User: Which surface of the Paenibacillus spore protein YabP does this antibody Fv cover?

Target: MSELQKKQKQQDVKLTNRKLLELTGVTKVESFDNQLFLLNTELGMLTVTGHNLHMKHLSLEQGLVAIEGSIQSLAYSDGASANKGKGLLGKLFR

Starting design: VH: QVQLVQSGAEVKKPGSSVKVSCKASGGTFRYDSISWVRQAPGQGLEWMGGIYVDVDRTNYAQKFQGRVTITADESTSTAYMELSSLRSEDTAVYYCARRDVTNLFDALDVWGKGTTVTVSS VL: QSVLTQPPSVSAAPGQKVTISCSGSSSSLELSDFSWYQQLPGTAPKLLIYDNNKRPSGIPDRFSGSKSGTSATLGITGLQTGDEADYYCGTKLIQKPASRVFGGGTKLTVL

Predicted structure:
Amino acid sequence: MSELQKKQKQQDVKLTNRKLLELTGVTKVESFDNQLFLLNTELGMLTVTGHNLHMKHLSLEQGLVAIEGSIQSLAYSDGASANKGKGLLGKLFR
Amino acid sequence: QVQLVQSGAEVKKPGSSVKVSCKASGGTFRYDSISWVRQAPGQGLEWMGGIYVDVDRTNYAQKFQGRVTITADESTSTAYMELSSLRSEDTAVYYCARRDVTNLFDALDVWGKGTTVTVSS
Amino acid sequence: QSVLTQPPSVSAAPGQKVTISCSGSSSSLELSDFSWYQQLPGTAPKLLIYDNNKRPSGIPDRFSGSKSGTSATLGITGLQTGDEADYYCGTKLIQKPASRVFGGGTKLTVL
Repeated sequence: MSELQKKQKQQDVKLTNRKLLELTGVTKVESFDNQLFLLNTELGMLTVTGHNLHMKHLSLEQGLVAIEGSIQSLAYSDGASANKGKGLLGKLFR
Repeated sequence: QVQLVQSGAEVKKPGSSVKVSCKASGGTFRYDSISWVRQAPGQGLEWMGGIYVDVDRTNYAQKFQGRVTITADESTSTAYMELSSLRSEDTAVYYCARRDVTNLFDALDVWGKGTTVTVSS
Repeated sequence: QSVLTQPPSVSAAPGQKVTISCSGSSSSLELSDFSWYQQLPGTAPKLLIYDNNKRPSGIPDRFSGSKSGTSATLGITGLQTGDEADYYCGTKLIQKPASRVFGGGTKLTVL
């Protein structure tokens, strides 16, 4: 029970009026500019696109990112198969 | 294991351009960030820029903005760096190096052997 | 003016310990992780330390790293003549757009 709870990744996404995006479960900011945020998260790599994007708030200790601007898209990478190959099970079954 | 194989040495005249290739093997190129780092004779490492292959997004050091173009071709697993308007000060060894962006650590863990570019009249 | 500053050189005898400092000049480096690279004469750089204090597979534990605030330190114990090399710290600046920087490098001489 507690070991399963520890492995169950949590992420909330709150988008207000397509102007403010508040994310939890962010583990790293890979890159950002006015049009794109590339984020590593508890649930995989997340690409946020838009216009006039700014980082309003960042706390990697709390896993929080707030992005302000004109939000166009949020897309998770389908790199789950690559991540599986690099995880504990991938190492064991090589 | 991932390997980066760079194109051969080049001798160029001032005012010309050079395009260096960096072919990746043994990994998933799509999820790489490929950086270009140069080293002039007797000098330190200087990051020029990089590309996130999956999203086709480039970042350039301010010093090289406007002179450097970094691209990637997923079908051949090859990244390219083109430096234009060459000057003698651009004589250096040019390295490609990669980071797997699905990896949690943020470091350049695989390096090419370097490409020597000599700019002389 | 460098974002990352390293001493130009350090030296010590075989079997001894050295440390190499990497001093950051920007407060944004509190959010960044440091890496260390070894460049043996005539070769490409090789990753020694990532995430401030972690070693890739194959790097012996006599190489260590640490971070304090915006600064990083590489430690090398049990020095060998084969450790004679240039050592670079590096980091990613979390800015718009993200970029990478290296320190100026430190030449280690094993006397």

Reply: It mainly covers the strand running through Lys28, Val29, Glu30, Ser31, Phe32 and Asp33, along with nearby Leu36, Leu38, Asn40 and Met45. This surface mixes charged and hydrophobic side chains. Every effect described here rests on how a structure prediction model rates the interface, so structures and outcomes alike are computed, not measured.

Heavy and light chain residues carry H: and L:, and unprefixed residues are the target's. Numbering is sequential along each chain. Each design is built on the incumbent, the best so far, and compared with it.

User: What does L:P56A do? L:Pro56, in CDR-L2, has no consistent contact with the target.

Reply: The design ranks about level with the start, which remains the incumbent. Alanine makes no lasting contact either, so the position probably lies too far away to matter.

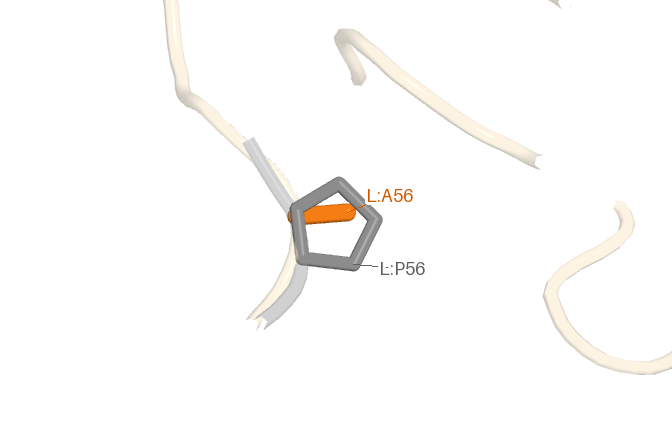
L:P56A, with no target residue near enough to draw; close-ups show old side chains in gray, new ones in orange and target residues in blue. Here and below, any dashes link polar atoms that lie close in one sampled model; a bond that most other predictions lack is treated as absent in the text.

User: And H:N103V? H:Asn103 is in CDR-H3, also without a regular partner.

Reply: Computed binding hardly moves, and the mutation is dropped. Valine grazes Asn40, and L:Asp51 gains a salt bridge with Lys28, but neither brings an evident benefit.

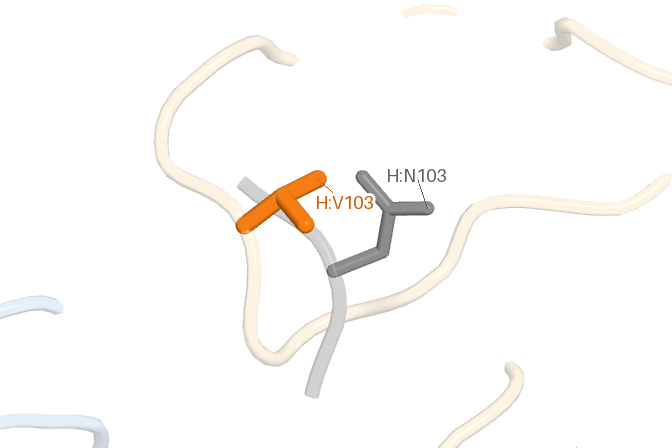
H:N103V, with no target residue close enough to be shown.

User: In the same loop, H:Val101 rests against Glu30 and Met45, and its backbone hydrogen-bonds to Asn40. How does H:V101N fare?

Reply: It ranks lower, so valine stays. The model cannot place this binder reliably, leaving no new contacts to read. A polar amide plausibly makes a poor partner for the hydrophobic Met45.

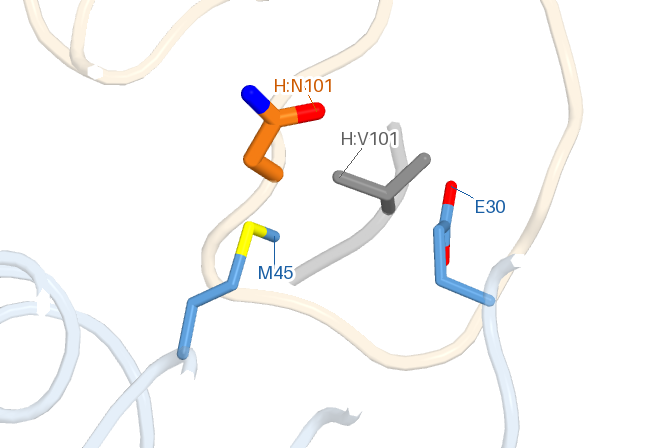
H:V101N beside the target's Glu30 and Met45.

User: What about L:K96R? This CDR-L3 lysine lies along Phe32, Asp33 and Asn34, with a hydrogen bond to Asn34.

Reply: Predicted binding is essentially unchanged, and the incumbent stands. Arginine touches the same residues but hydrogen-bonds to the backbone of Leu53 instead, apparently an even trade between long, positive side chains.

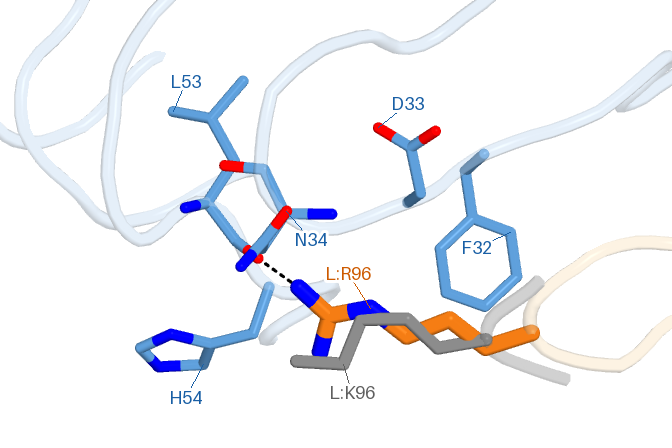
L:K96R with Phe32, Asp33, Asn34, Leu53 and His54.

User: Its neighbor L:Pro97 only brushes Phe32. What happens with L:P97R?

Reply: This mutation is predicted to boost binding, and the design becomes the incumbent. Arginine lies against Asp33 and forms a salt bridge with it. The binder resettles: L:Ile94 gains a backbone-to-backbone hydrogen bond with Phe32, and H:Asp106 a salt bridge with Lys28, although L:Lys92 also approaches that positive charge. H:Tyr31 loses Gly79, and H:Tyr52 loses some of its hold on Glu30 and Ser31.

A longer side chain may help here. So may removing proline, which restricts the loop and has no backbone NH to donate.

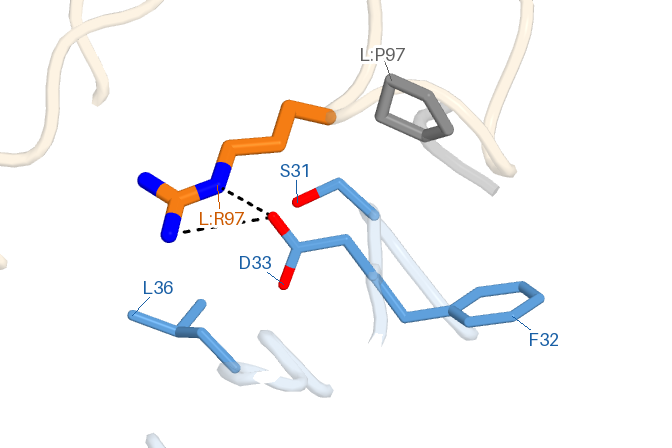
L:P97R with Ser31, Phe32, Asp33 and Leu36.

User: How does H:R99L/H:V101F compare? H:Arg99 forms a salt bridge with Glu30 while touching the like-charged Lys28, and H:Val101 has its backbone bond to Asn40.

Reply: By the model, it is far less likely to bind, and both mutations are discarded. No dependable binding arrangement emerges. Leucine cannot pair with the charge of Glu30, and phenylalanine may be too bulky for the site, but their effects cannot be separated.

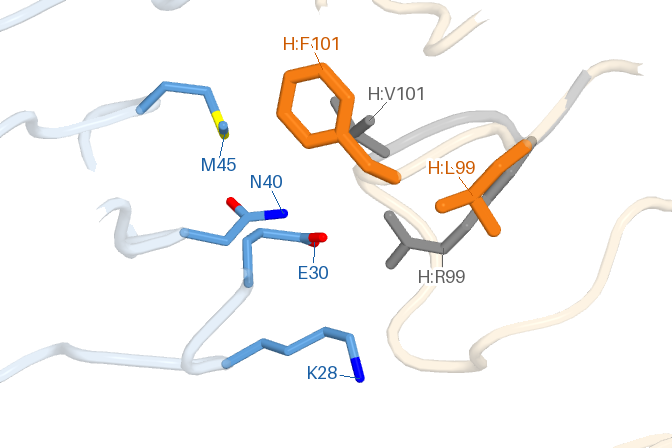
H:R99L/H:V101F laid onto the earlier design's pose, with Lys28, Glu30, Asn40 and Met45.

User: L:Arg97 currently touches Asp33 and pairs with its charge. What does L:R97M do?

Reply: Computed binding goes up, making this the new incumbent. Methionine spreads across Ser31, Phe32, Asp33 and Leu36. As the binder repositions, H:Arg57 forms a salt bridge with Asp33, H:Tyr52 regains Ser31 and H:Val101 meets Glu30, while H:Val55 leaves Leu38.

Position 97 therefore needs no charge. Since both arginine and methionine outrank proline, reach and flexibility may be what count, with methionine better suited to Phe32 and Leu36.

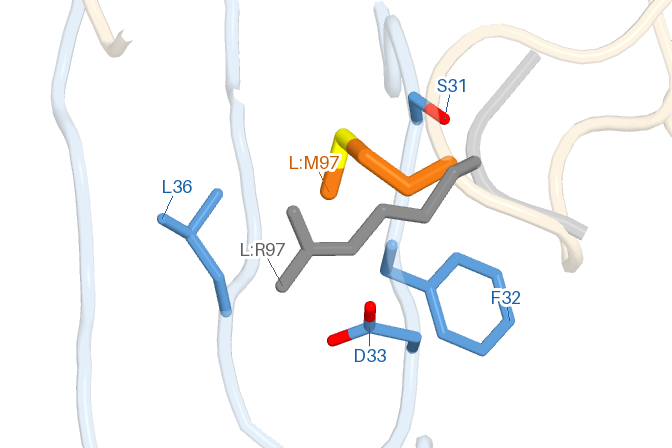
L:R97M with Ser31, Phe32, Asp33 and Leu36.

User: L:Gln95, in the same loop, leans on Phe32. What comes of L:Q95F?

Reply: The design ranks lower, and glutamine is retained. The new ring still touches Phe32, and H:Val55 picks up Leu36, so the contacts do not explain the decline.

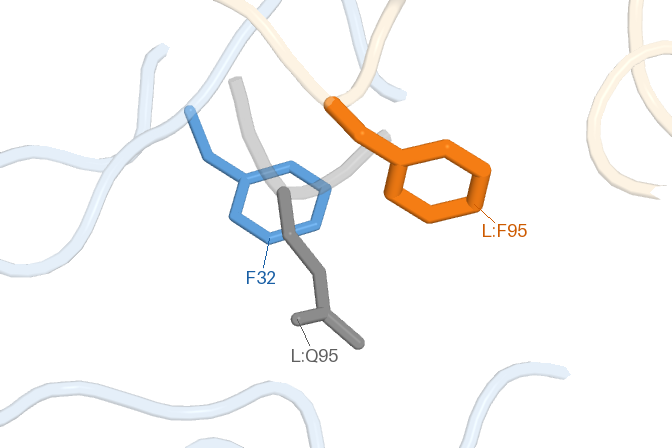
L:Q95F next to the target's Phe32.

User: And H:L104I? H:Leu104 sits against Lys28 and Asn40, and its backbone hydrogen-bonds to Lys28.

Reply: The model finds it about as likely to bind, so the incumbent is kept. The binder moves, and isoleucine only skims Thr27 and Lys28. H:Arg57 loses Leu36, but H:Arg99 and L:Lys92 are no longer close to Lys28. Relief from that repulsion may offset the lost contacts.

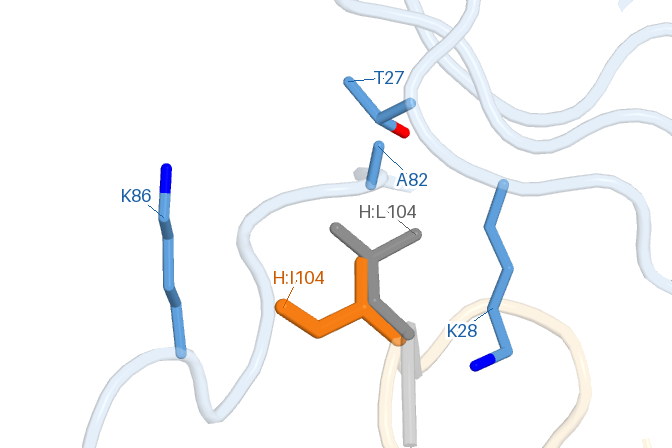
H:L104I with Thr27, Lys28, Ala82 and Lys86, the old binder laid onto the new pose.

User: What about H:Y31F/H:V55R? In CDR-H1, H:Tyr31 touches Ser77 and Ala80 and hydrogen-bonds to the Gly79 backbone. In CDR-H2, H:Val55 contacts Thr47.

Reply: Together they are predicted to diminish binding, and neither is kept. Phenylalanine, lacking the hydroxyl, makes only glancing contact with Ala80 and Asn83. Arginine lies against Leu38 and hydrogen-bonds to Thr47. The binder sits differently, losing hydrogen bonds from H:Asp54 to Ser77 and from H:Val101 to Asn40. Those losses may explain the result, though either mutation could be responsible.

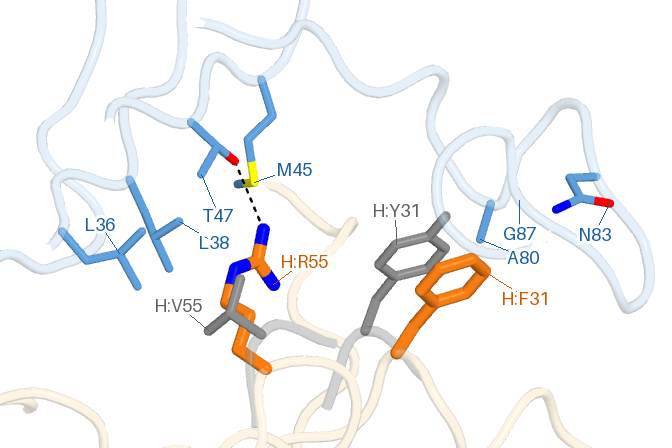
H:Y31F/H:V55R with Leu36, Leu38, Met45, Thr47, Ala80, Asn83 and Gly87.

User: H:Tyr52, also in CDR-H2, covers Glu30, Ser31 and Leu38 and hydrogen-bonds to Glu30. How does H:Y52G do?

Reply: Computed binding goes down sharply, so tyrosine stays. The model finds no convincing placement for the binder. Glycine removes both the ring and its hydroxyl, probably leaving a gap at the heart of the interface, and may also loosen the loop.

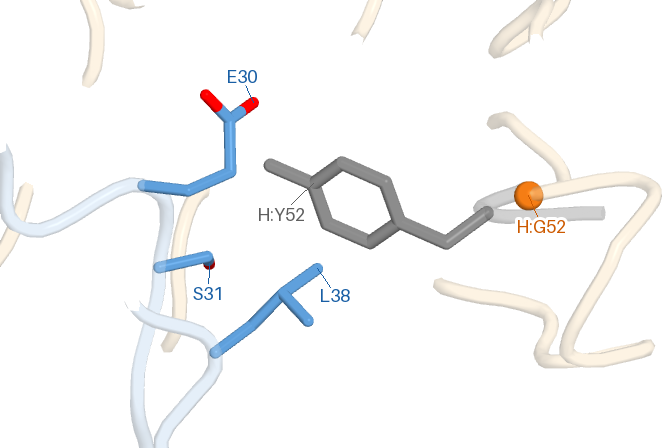
H:Y52G laid onto the earlier design's pose, with Glu30, Ser31 and Leu38.

User: Nearby, H:Arg57 has a salt bridge with Asp33 and touches Leu36. What is the effect of H:R57F?

Reply: The design is less likely to bind, by the model, and is set aside. Phenylalanine keeps Leu36 but cannot form the salt bridge. In the altered pose, H:Tyr52 slips off Ser31, and H:Val101 and L:Lys92 stop pressing against Glu30. The charge pair may help hold the whole binder in position.

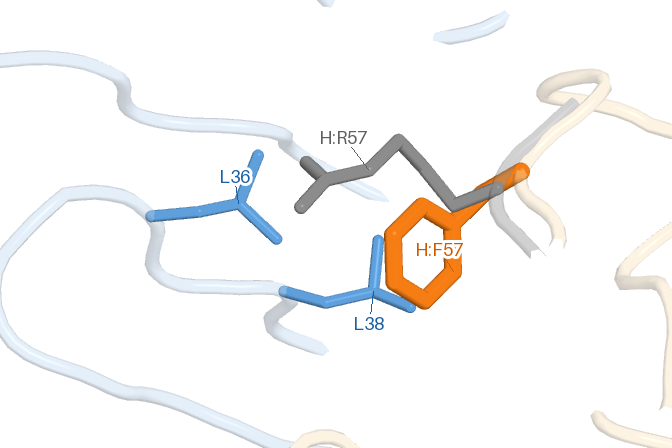
H:R57F with Leu36 and Leu38, the old binder laid onto the new pose.

User: L:Ile94 rests on Phe32, and its backbone hydrogen-bonds to Ser31 and to the backbone of Phe32. What about L:I94L?

Reply: It ranks about the same, and isoleucine remains. Leucine keeps only the backbone bond to Phe32, while H:Leu104 loses its hydrogen bond to Lys28. The main chain at position 94 may matter more than the side chain's exact shape.

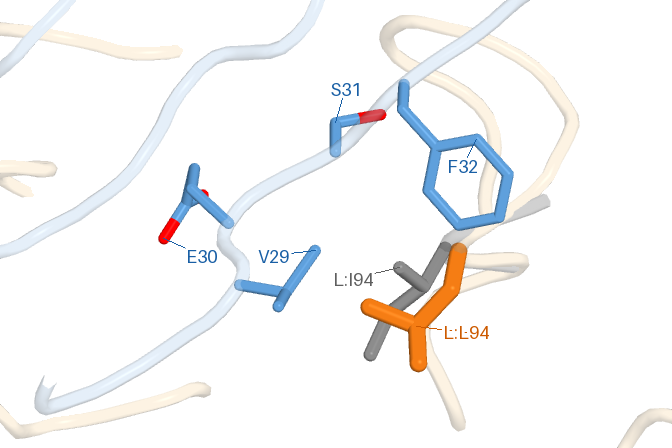
L:I94L with Val29, Glu30, Ser31 and Phe32.

User: How does H:V101I/L:K96H fare? H:Val101 touches Glu30 and bonds to Asn40 through its backbone, while L:Lys96 now just grazes Ser31 and Phe32.

Reply: This design ranks higher and takes over as the incumbent. Isoleucine keeps valine's contacts and also reaches Met45. With the binder slightly differently arranged, L:His96 and L:Met97 both form backbone-to-backbone hydrogen bonds with Phe32. H:Tyr52 gains a hydrogen bond to Ser31, which L:Met97 leaves.

Isoleucine's extra carbon may fill the space by Met45, and CDR-L3 may fit the strand more closely. Neither mutation is tested alone, so the credit belongs to the pair.

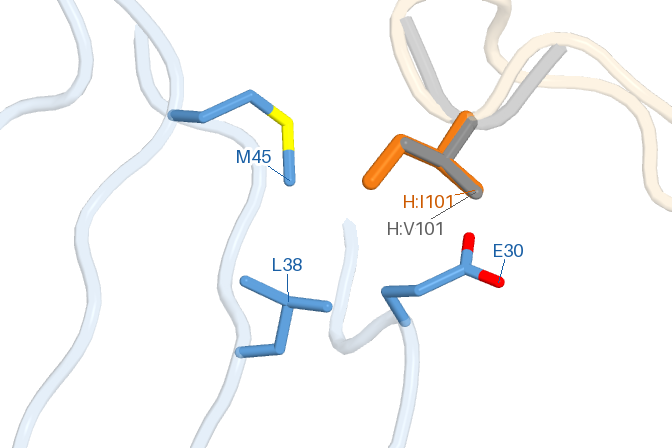
H:V101I with Glu30, Leu38 and Met45.

User: H:Arg99 forms its salt bridge with Glu30 and lies near Lys28. What does H:R99K do?

Reply: Lysine is predicted to boost binding, and it is carried forward. It preserves the salt bridge and is no longer close to Lys28. Its smaller charged group probably satisfies Glu30 with less repulsion.

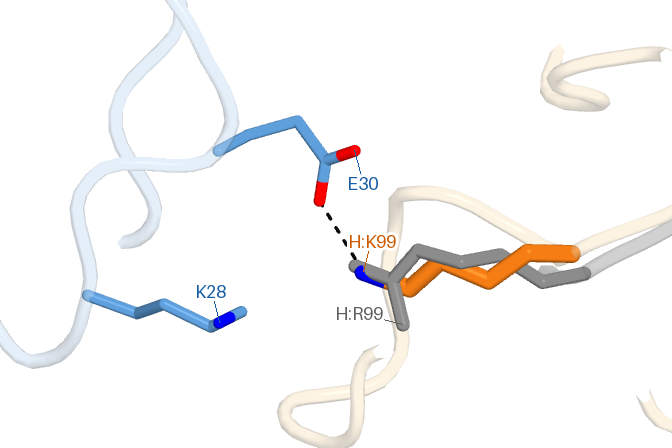
H:R99K with Lys28 and Glu30.

User: Which design is best overall?

Reply: The one carrying H:R99K/H:V101I/L:K96H/L:P97M. It ranks far higher than the start, and the model is confident about its interface.

Final design: VH: QVQLVQSGAEVKKPGSSVKVSCKASGGTFRYDSISWVRQAPGQGLEWMGGIYVDVDRTNYAQKFQGRVTITADESTSTAYMELSSLRSEDTAVYYCARKDITNLFDALDVWGKGTTVTVSS VL: QSVLTQPPSVSAAPGQKVTISCSGSSSSLELSDFSWYQQLPGTAPKLLIYDNNKRPSGIPDRFSGSKSGTSATLGITGLQTGDEADYYCGTKLIQHMASRVFGGGTKLTVL

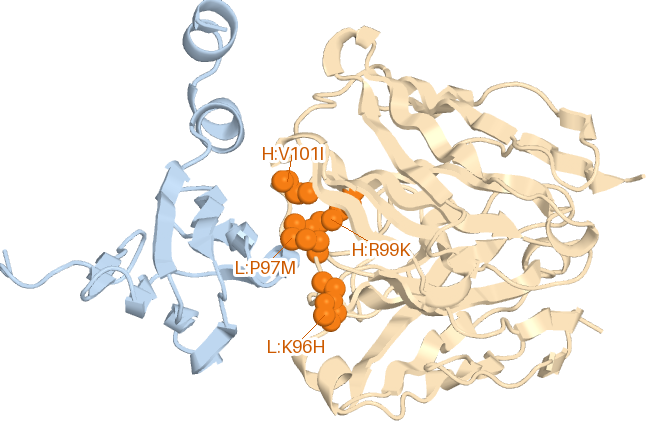
The whole final complex, with the target pale blue, the binder pale orange and the side chains that differ from the start as orange spheres.

User: So what does this target want from a binder?

Reply: The predictions favor a binder that matches the strand's charges while covering the hydrophobic residues beside it. Glu30 is central, pairing with H:Lys99 and L:Lys92 and hydrogen-bonding to H:Tyr52, whose ring also covers Ser31 and Leu38. Asp33 pairs with H:Arg57, and Lys28 with H:Asp106.

A medium-sized, branched hydrophobic side chain appears to suit H:101, facing Met45. A flexible hydrophobic one suits L:97, reaching Phe32, Leu36 and Leu38. Backbone hydrogen bonds from L:94, L:96 and L:97 to Phe32 complete the modelled interface, and leucine or isoleucine serves about equally at H:104 and L:94.

The predictions argue against stripping away the H:Tyr52 side chain, replacing the H:Arg57 charge with phenylalanine, or placing asparagine at H:101, phenylalanine at L:95 or proline at L:97. The combinations H:R99L/H:V101F and H:Y31F/H:V55R are also disfavored. More tentatively, positive charges aimed at Glu30 should stay clear of Lys28.